Client: One lysine stands out on the face I care about: it sits on a strand, close to a run of three acidic residues. The protein is a DUF2218 domain-containing protein from Alphaproteobacteria, and the binder is a nanobody. Both chains are numbered sequentially from their first residue.
Target: MSTIAAKVATPNGGKYVRQVCKHWSHKFEVEVEGDTGKVHFPSAVTTMAGDEEGIAIEITGEDKATLERLTEVVANHIDRFAFREGSLNYEWSWQ
Starting nanobody: QVQLQESGGGLVQAGGSLRLSCAASEHTGYGLALGWFRQAPGKEREFVAAIKWISGRTYYADSVKGRFTISRDNAKRTQYLQMSSLKPEDTAVYYCAASTRSGSVSSPENYNYWGQGTQVTVSS

The predicted pose of the binder on its target:
């Protein structure tokens, strides 16, 4: 099991987490509590938490190559909801 | 459902130190804010310390500033309250808490998960 994580600065972190979790609830098993969420992909689990300072993201799974691809998927989906802010900065790191 | 478990309480002489731990049953999603509250007999539960998960910013009640330090270990899903220069007035049951939403860190109504508490007794 490996974990890759990022923190993203934004004043709208809670809103984006809720929006992304709602979007993915149509396709995956998603657990939501307040402004936190957990999305079960076939080969990994991602957790997201958002507040007025940003978003914390973790992706956990067996295959590092899969996790690296999922970082792009997660970032791209958040970016769709954050289009009015311009680019968000994702600093991904292995844990 | 997140479960919180405190440990590290006990009896200590005034001027001493104690480290409380709070372990969560789930990963990093157990809270946007992690806090400590305390309650002495016949008194209301009062705020002690909190840490915001994303920023790492810390908050303290005036009565404990400079003596207590809150921290966390994300890998162990554990937060800590290091208590130093303890006074008899610090005697209380200490509760850890977690909030899954934004709000005032010092307001107990903003916390939706609570531990069962650990007793700290400071003898003179």
């Amino acid at each position: 099991m490996s974990t890759i994580a990022a923190k993203v600065a934004t004043p709208n972190g809670g809103k984006y987490v809720r929006q992304v979790c709602k979007h993915w609830s149509h396709k995956f098993e998603v657990e939501v509590e307040g402004d936190t969420g957990k999305v079960h992909f076939p080969s990994a689990v991602t957790t997201m938490a958002g507040d007025e300072e940003g978003i914390a993201i973790e992706i956990t799974g067996e295959d590092k190559a899969t996790l690296e691809r999922l970082t792009e998927v997660v970032a791209n989906h958040i970016d769709r909801f954050a289009f009015r802010e311009g680019s968000l900065n994702y600093e991904w790191s292995w844990q | 459902q997140v479960q919180l478990q405190e440990s590290g309480g006990g009896l200590v002489q005034a001027g001493g130190s104690l480290r409380l731990s709070c372990a969560a049953s789930e990963h990093t999603g157990y809270g946007l804010a992690l806090g400590w509250f305390r309650q002495a007999p016949g008194k209301e539960r009062e705020f002690v310390a909190a840490i915001k998960w994303i920023s790492g910013r810390t908050y303290y009640a005036d009565s404990v500033k400079g003596r207590f330090t809150i921290s966390r270990d994300n890998a162990k899903r554990t937060q800590y309250l290091q208590m130093s220069s303890l006074k008899p007035e610090d005697t209380a049951v200490y509760y850890c808490a977690a909030s899954t939403r934004s709000g005032s860190v010092s307001s107990p109504e903003n916390y939706n998960y609570w531990g069962q508490g650990t007793q700290v007794t400071v003898s003179s």
What holds the two together at the outset?

Consultant: That lysine is the target's K7, and the acids are its D51, E52 and E53. In the starting model, the binder's CDR2 loop covers this area. I54 packs on G50, D51, G54 and I55 while its backbone hydrogen-bonds to K7, K52 forms a salt bridge with E52, and S55 hydrogen-bonds to E53. CDR1 adds L32, against T36, A49 and G50. CDR3 brings T100, N112 and Y113 to E33. All of this is modelled: poses and rankings alike are computed estimates of interface quality, and no experiment stands behind them.

Client: Start in CDR2, then. Trial 1 makes I54V + S55G. What happens?

Consultant: Computed binding goes down sharply, so the starting design stays the best design so far. The model no longer places the binder with confidence, so the new contacts can't be read. What is at stake is I54's packing and S55's hydrogen bond to E53. V is smaller than I, and G has no side chain to offer E53, so both changes plausibly cost something, but the trial can't divide the blame.

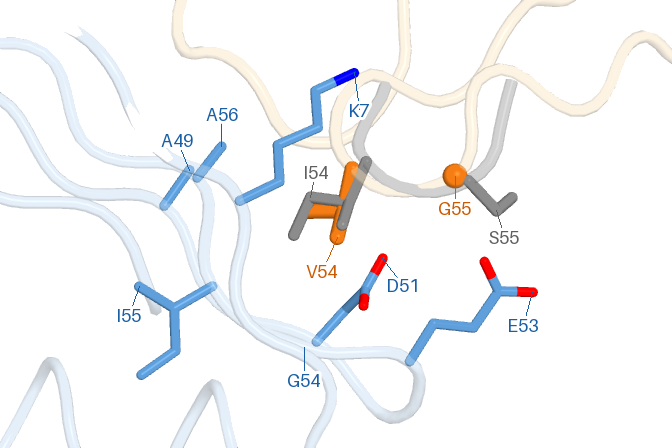
Modelled close-up of I54V + S55G near the target's K7, D51, E53 and I55, with the old side chains gray, the new ones orange and the target's residues blue. These views use one predicted model apiece and draw its polar contacts as dashes; some don't hold up in repeat predictions, and the text doesn't count them.

Client: Trial 2 moves to the other two loops: Y30L in CDR1 and N112R in CDR3.

Consultant: Computed binding goes up, and both mutations are carried forward. Position 30 has no steady target contact before or after. At 112, N's hydrogen bond to the target's E33 gives way to a salt bridge and packing from R, while neighboring Y113 loses its own hydrogen bond to E33. A positive charge facing an acid is a likely reason for the gain, though Y30L is not tested separately.

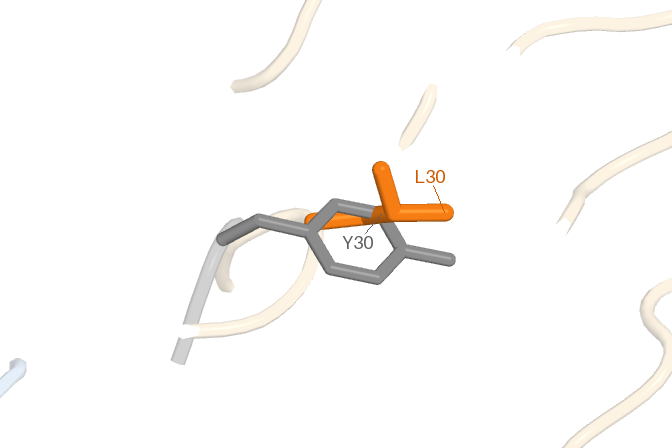
Modelled close-up of Y30L in CDR1, where no target residue is close enough to be drawn.

Client: Trial 3 touches all three loops with L32F + I54H + S102I. Does the new base tolerate that?

Consultant: No, computed binding drops a long way, and none of the three is kept. The pose is again too uncertain to read. Before the change, L32 packs on A49, G50 and D51, I54 sits against the stretch from G50 to A56, and S102 hydrogen-bonds to E52. I102 can't make that side-chain hydrogen bond, and H54 is more polar than I. Either could hurt, and so could the ring at 32.

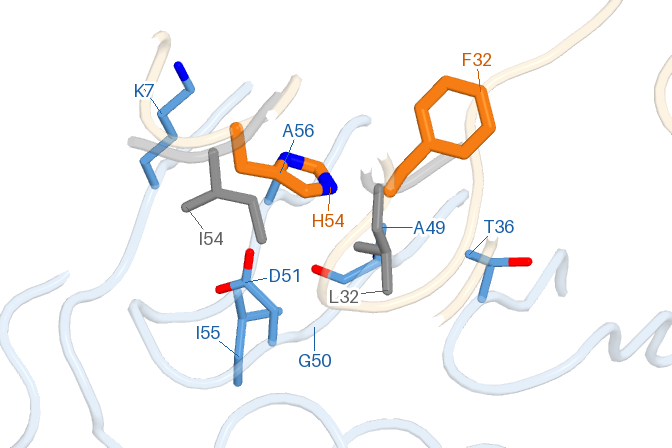
I54H + L32F laid onto the earlier design's pose, with the target's K7, T36, A49, D51 and I55 among the residues drawn.

Client: Trial 4 repeats I54H, this time with T100I in CDR3.

Consultant: Computed binding again goes down by a large margin, and the best design so far is unchanged. No trustworthy placement comes out. T100 normally packs on E33 and T36 and shares a backbone-to-backbone hydrogen bond with D35, while I54 fills its usual apolar spot. H54 has now failed in two different combinations, which makes a polar ring there look unfavorable, but neither trial tests it alone.

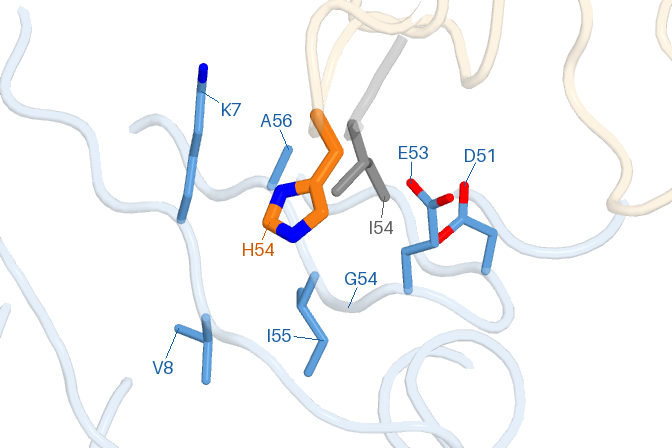
Modelled close-up of I54H, with the target's K7, V8, D51, E53, G54, I55 and A56 drawn.

Client: Perhaps the ring should be greasy. Trial 5 tries I54F, along with L32R in CDR1.

Consultant: It loses heavily too: computed binding falls far below the best design so far, and the pose is not dependable. F54 keeps the apolar character but changes the size and shape. R32 puts a charge where L packs on A49, G50 and D51. D51 might have welcomed that charge, but any such benefit doesn't rescue the pair. Which mutation does the harm stays open.

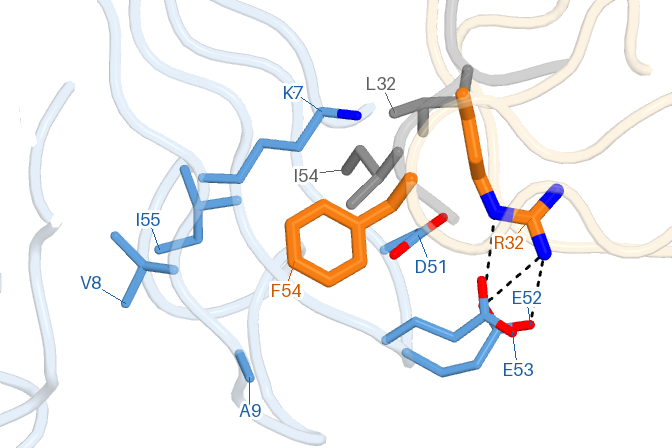
Modelled close-up of I54F + L32R, with the target's K7, V8, A9, D51, E52, E53 and I55 drawn.

Client: Trial 6 is a single mutation, K52F in CDR2. What does it show?

Consultant: A steep fall in computed binding, and this time one residue accounts for it. K52 holds a salt bridge with the target's E52. F carries no charge and can't replace it, which probably explains the loss. The model has no reliable placement for the variant, so K52 stays.

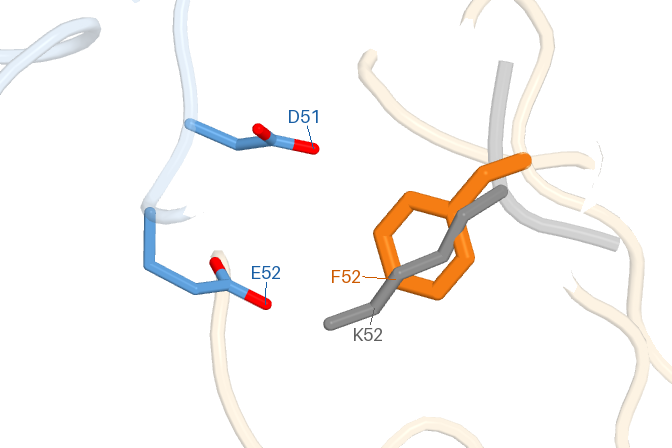
K52F laid onto the earlier design's pose, beside the target's D51 and E52.

Client: If positive charge suits those acids, does trial 7, S55K alone, help?

Consultant: Not on this background: computed binding goes down, though less severely, and S55 is retained. Both S and K pack on the target's E53, and no salt bridge appears for K55. Meanwhile I54 loses its packing on G50 and A56. The longer side chain may disturb its neighbor, so a matching charge is not enough by itself.

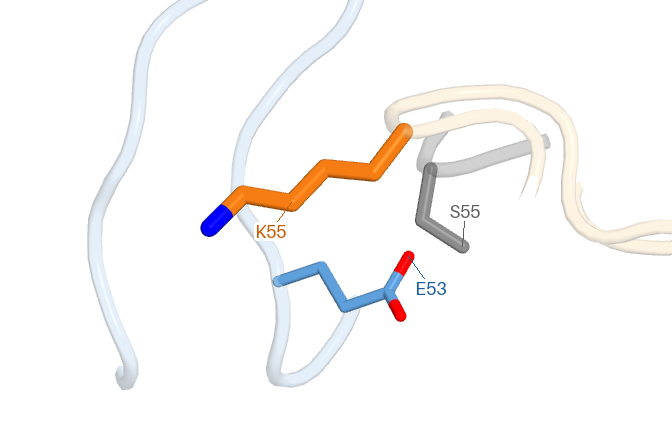
Modelled close-up of S55K beside the target's E53.

Client: Trial 8 returns to I54V, now with R101Y in CDR3.

Consultant: Computed binding goes down a great deal, and neither mutation is kept. Here the contacts are readable. V54 keeps the backbone hydrogen bond to K7 but packs only on D51 and G54, losing G50, I55 and A56. Y101 still packs on G34, as R101 does, and S102 loses its hydrogen bond to E52. The smaller V side chain is a likely contributor, but R101Y came along with it.

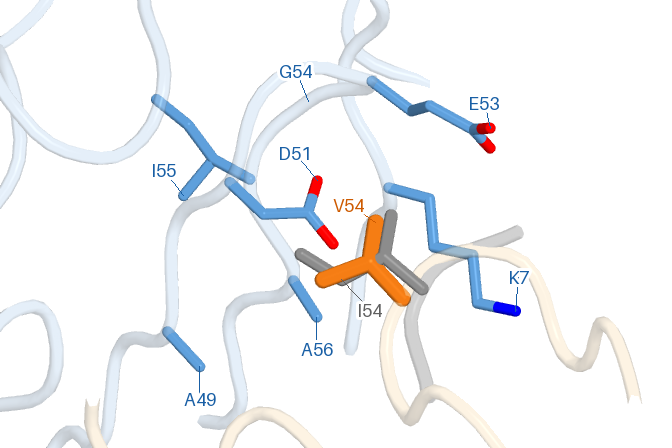
Modelled close-up of I54V, with K7, D51, G54, I55 and A56 among the target residues drawn.

Client: Trial 9 changes three CDR2 positions together: K52R + W53N + S55K. K55 is back, in new company.

Consultant: Computed binding goes up, and all three are carried forward. R52 now forms salt bridges with D51, E52 and E53, where K52 reaches only E52. N53 gives up W's packing on A56 but adds a hydrogen bond to K7 beside the backbone one. K55 packs on E53 and gains a backbone hydrogen bond to it. There are costs: I54 loses G50 and A56, and S102 loses E52. The broader charge pairing of R52 is a reasonable explanation, but the three were not separated.

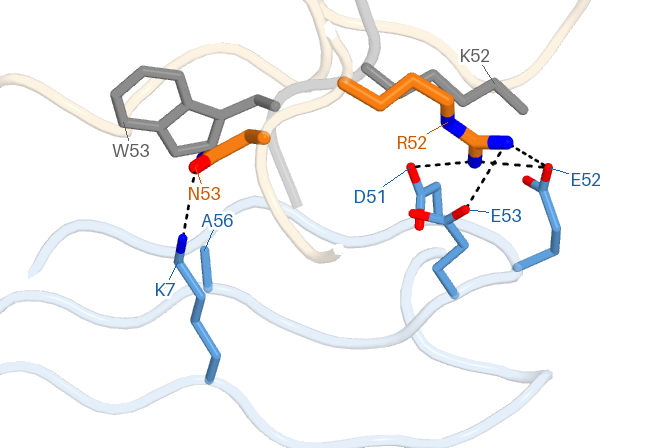
Modelled close-up of K52R + W53N, with the target's K7, D51, E52, E53 and A56 drawn.

Client: Trial 10 is G29F, in CDR1. Does a large ring do anything there?

Consultant: Computed binding goes up, and F29 joins the best design so far. Neither G29 nor F29 has a steady contact with the target. The changes are next door: T28 gains a hydrogen bond to K38, and L30 gains packing on M48 and A49. F29 may help its neighbors settle against the target, an indirect effect that the contacts suggest but don't prove.

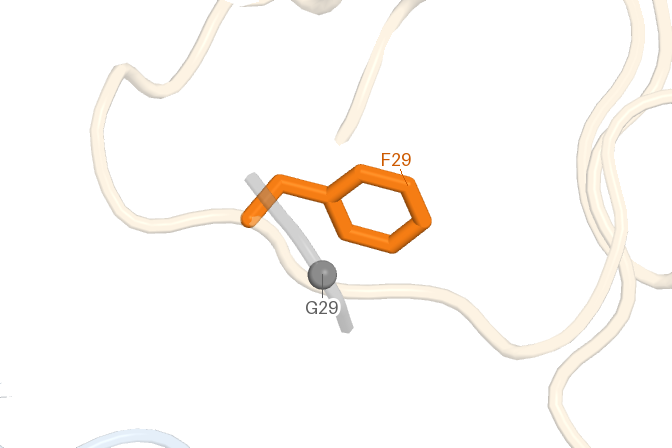
Modelled close-up of G29F with the old binder laid onto the new pose, where no target residue is close enough to be drawn.

Client: Back to CDR3. Trial 11 makes T100Y on its own.

Consultant: Computed binding goes down, so T100 remains. Y100 still packs on E33 and keeps the backbone hydrogen bond with D35, but it trades T36 for G34, and S102 loses its hydrogen bond to E52. The bulkier ring probably fits this spot less neatly than T.

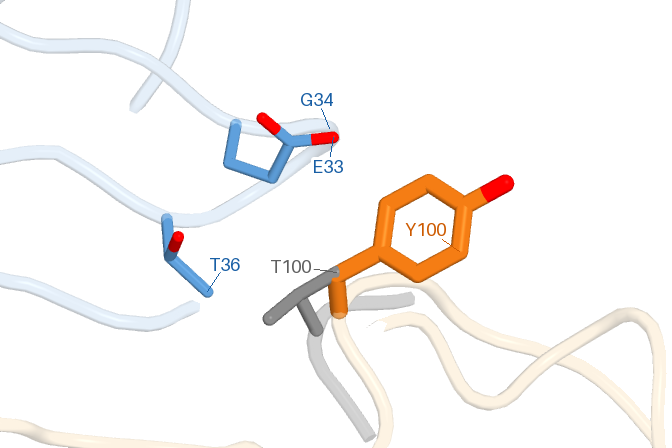
Modelled close-up of T100Y beside the target's E33, G34 and T36.

Client: Trial 12 combines L30F in CDR1 with R52K + K55S in CDR2, so two positions go back to earlier residues.

Consultant: Computed binding goes down, and all three are dropped. L30 packs on T47, M48, A49, A56 and E58, whereas F30 has no steady contact. K52 pairs only with E52, not with all three acids. S55 swaps packing on E53 for a hydrogen bond. I54 regains G50, but N53 loses a hydrogen bond to K7. Lost apolar packing and narrower charge pairing both fit the result, in unknown shares.

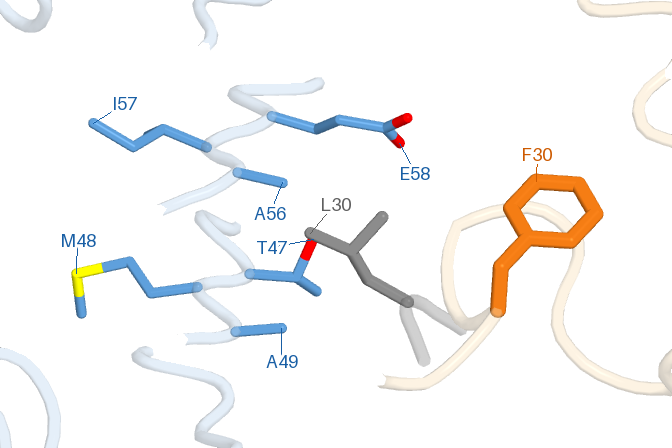
Modelled close-up of L30F, with the target's T47, M48, A49, A56, I57 and E58 drawn.

Client: Trial 13 rewrites three neighbors in CDR3: T100D + R101G + S102W.

Consultant: Computed binding falls steeply, the pose can't be trusted, and nothing is kept. The originals each do a job: T100 packs on E33 and T36, R101 forms a salt bridge with D35 despite lying close to the like-charged R18, and S102 hydrogen-bonds to E52. D100 would bring negative charge toward E33 and D35, a plausible problem, but the other two changes may matter as much.

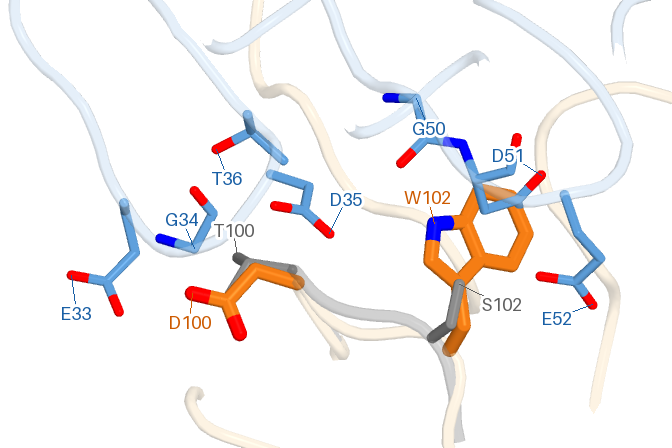
S102W + T100D laid onto the earlier design's pose, with the target's E33, D35, T36, D51 and E52 among the residues drawn.

Client: Trial 14 takes two arginines away: R52M in CDR2 and R112V in CDR3.

Consultant: Computed binding goes down, and both arginines stay. M52 has only a marginal contact with D51, in place of three salt bridges. V112 still packs on E33 but loses its salt bridge. I54 picks up G50 and D51 while giving up E53, and N53 loses a hydrogen bond to K7. Losing positive charge opposite acids is the likely cause, though the two sites can't be weighed separately.

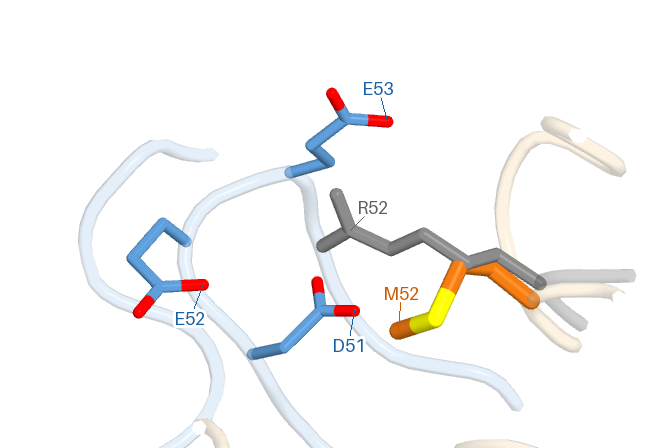
Modelled close-up of R52M beside the target's D51, E52 and E53.

Client: Trial 15 puts the largest side chain at the center: I54W, alone.

Consultant: Computed binding goes down by a wide margin, and I54 is kept. Yet W54 is hardly short of contacts: it packs on K7, V8, A9, E53, G54 and I55, and its backbone hydrogen-bonds to K7. S102 also gains hydrogen bonds to D35. Around it, however, R52 and K55 lose packing on E53, and N53 loses a hydrogen bond to K7. The bulk of W probably disrupts the neighbors, although the contacts don't fully explain so large a drop.

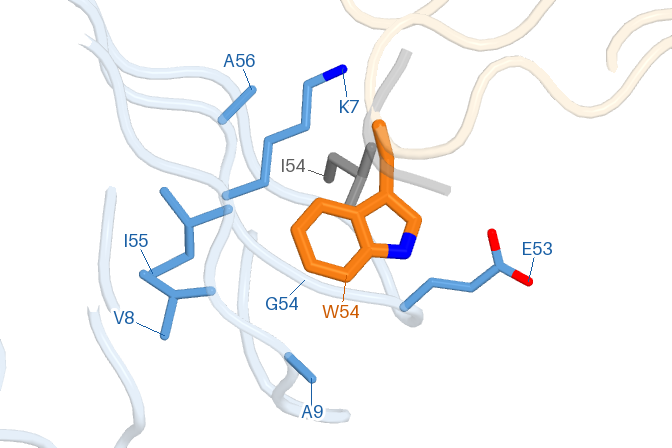
Modelled close-up of I54W, with the target's K7, V8, A9, E53, G54, I55 and A56 drawn.

Client: And trial 16, K55E, reverses the charge at a single position.

Consultant: Computed binding goes down, so K55 stays. E55 still packs on E53, but now as a like charge close by. R52 loses both its packing on E53 and its salt bridge with it, and N53 loses a hydrogen bond to K7, while I54 gains G50. Repulsion between the two acids is the simplest reading.

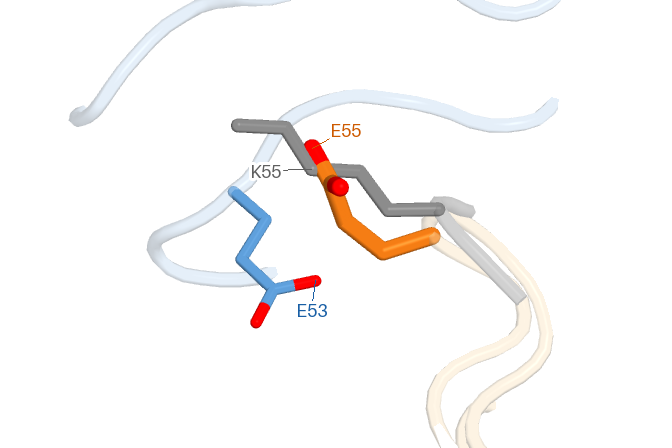
Modelled close-up of K55E beside the target's E53.

Client: So which design stands at the end?

Consultant: The one from trial 10, carrying Y30L + N112R + K52R + W53N + S55K + G29F. Its computed binding is far above the start, and its predicted pose is confident.
Final design: QVQLQESGGGLVQAGGSLRLSCAASEHTFLGLALGWFRQAPGKEREFVAAIRNIKGRTYYADSVKGRFTISRDNAKRTQYLQMSSLKPEDTAVYYCAASTRSGSVSSPENYRYWGQGTQVTVSS

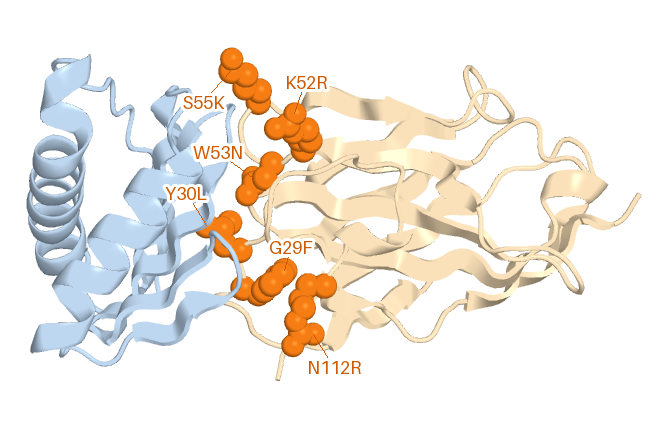
The whole modelled complex, with the target pale blue, the binder pale orange and the side chains that differ from the start shown as orange spheres.

Client: What does this target want from a binder, then?

Consultant: The predictions favor positive charge opposite its acids. At 52, R spans D51, E52 and E53; F fails there alone, and K and M appear only in losing combinations once R is in place. R112 pairs with E33. K55 is favored only beside R52 and N53: on the earlier background it hurts, and E is worse than K once they are present.

They also favor a medium-sized apolar side chain at 54, against G54, I55 and A56. W loses alone, while V, H and F lose in company. L suits 30 and 32, next to A49, though the alternatives there were never tested alone. F29 helps without touching the target.

In CDR3, small T100 is preferred to Y, with I and D losing only in combinations. R101 and S102 look useful beside D35 and E52, but that evidence is mixed with other changes. What to avoid, on these predictions, is negative charge facing E53, loss of charge at 52, and a bulky ring at 54 or 100. Whether any of these designs truly binds remains unknown.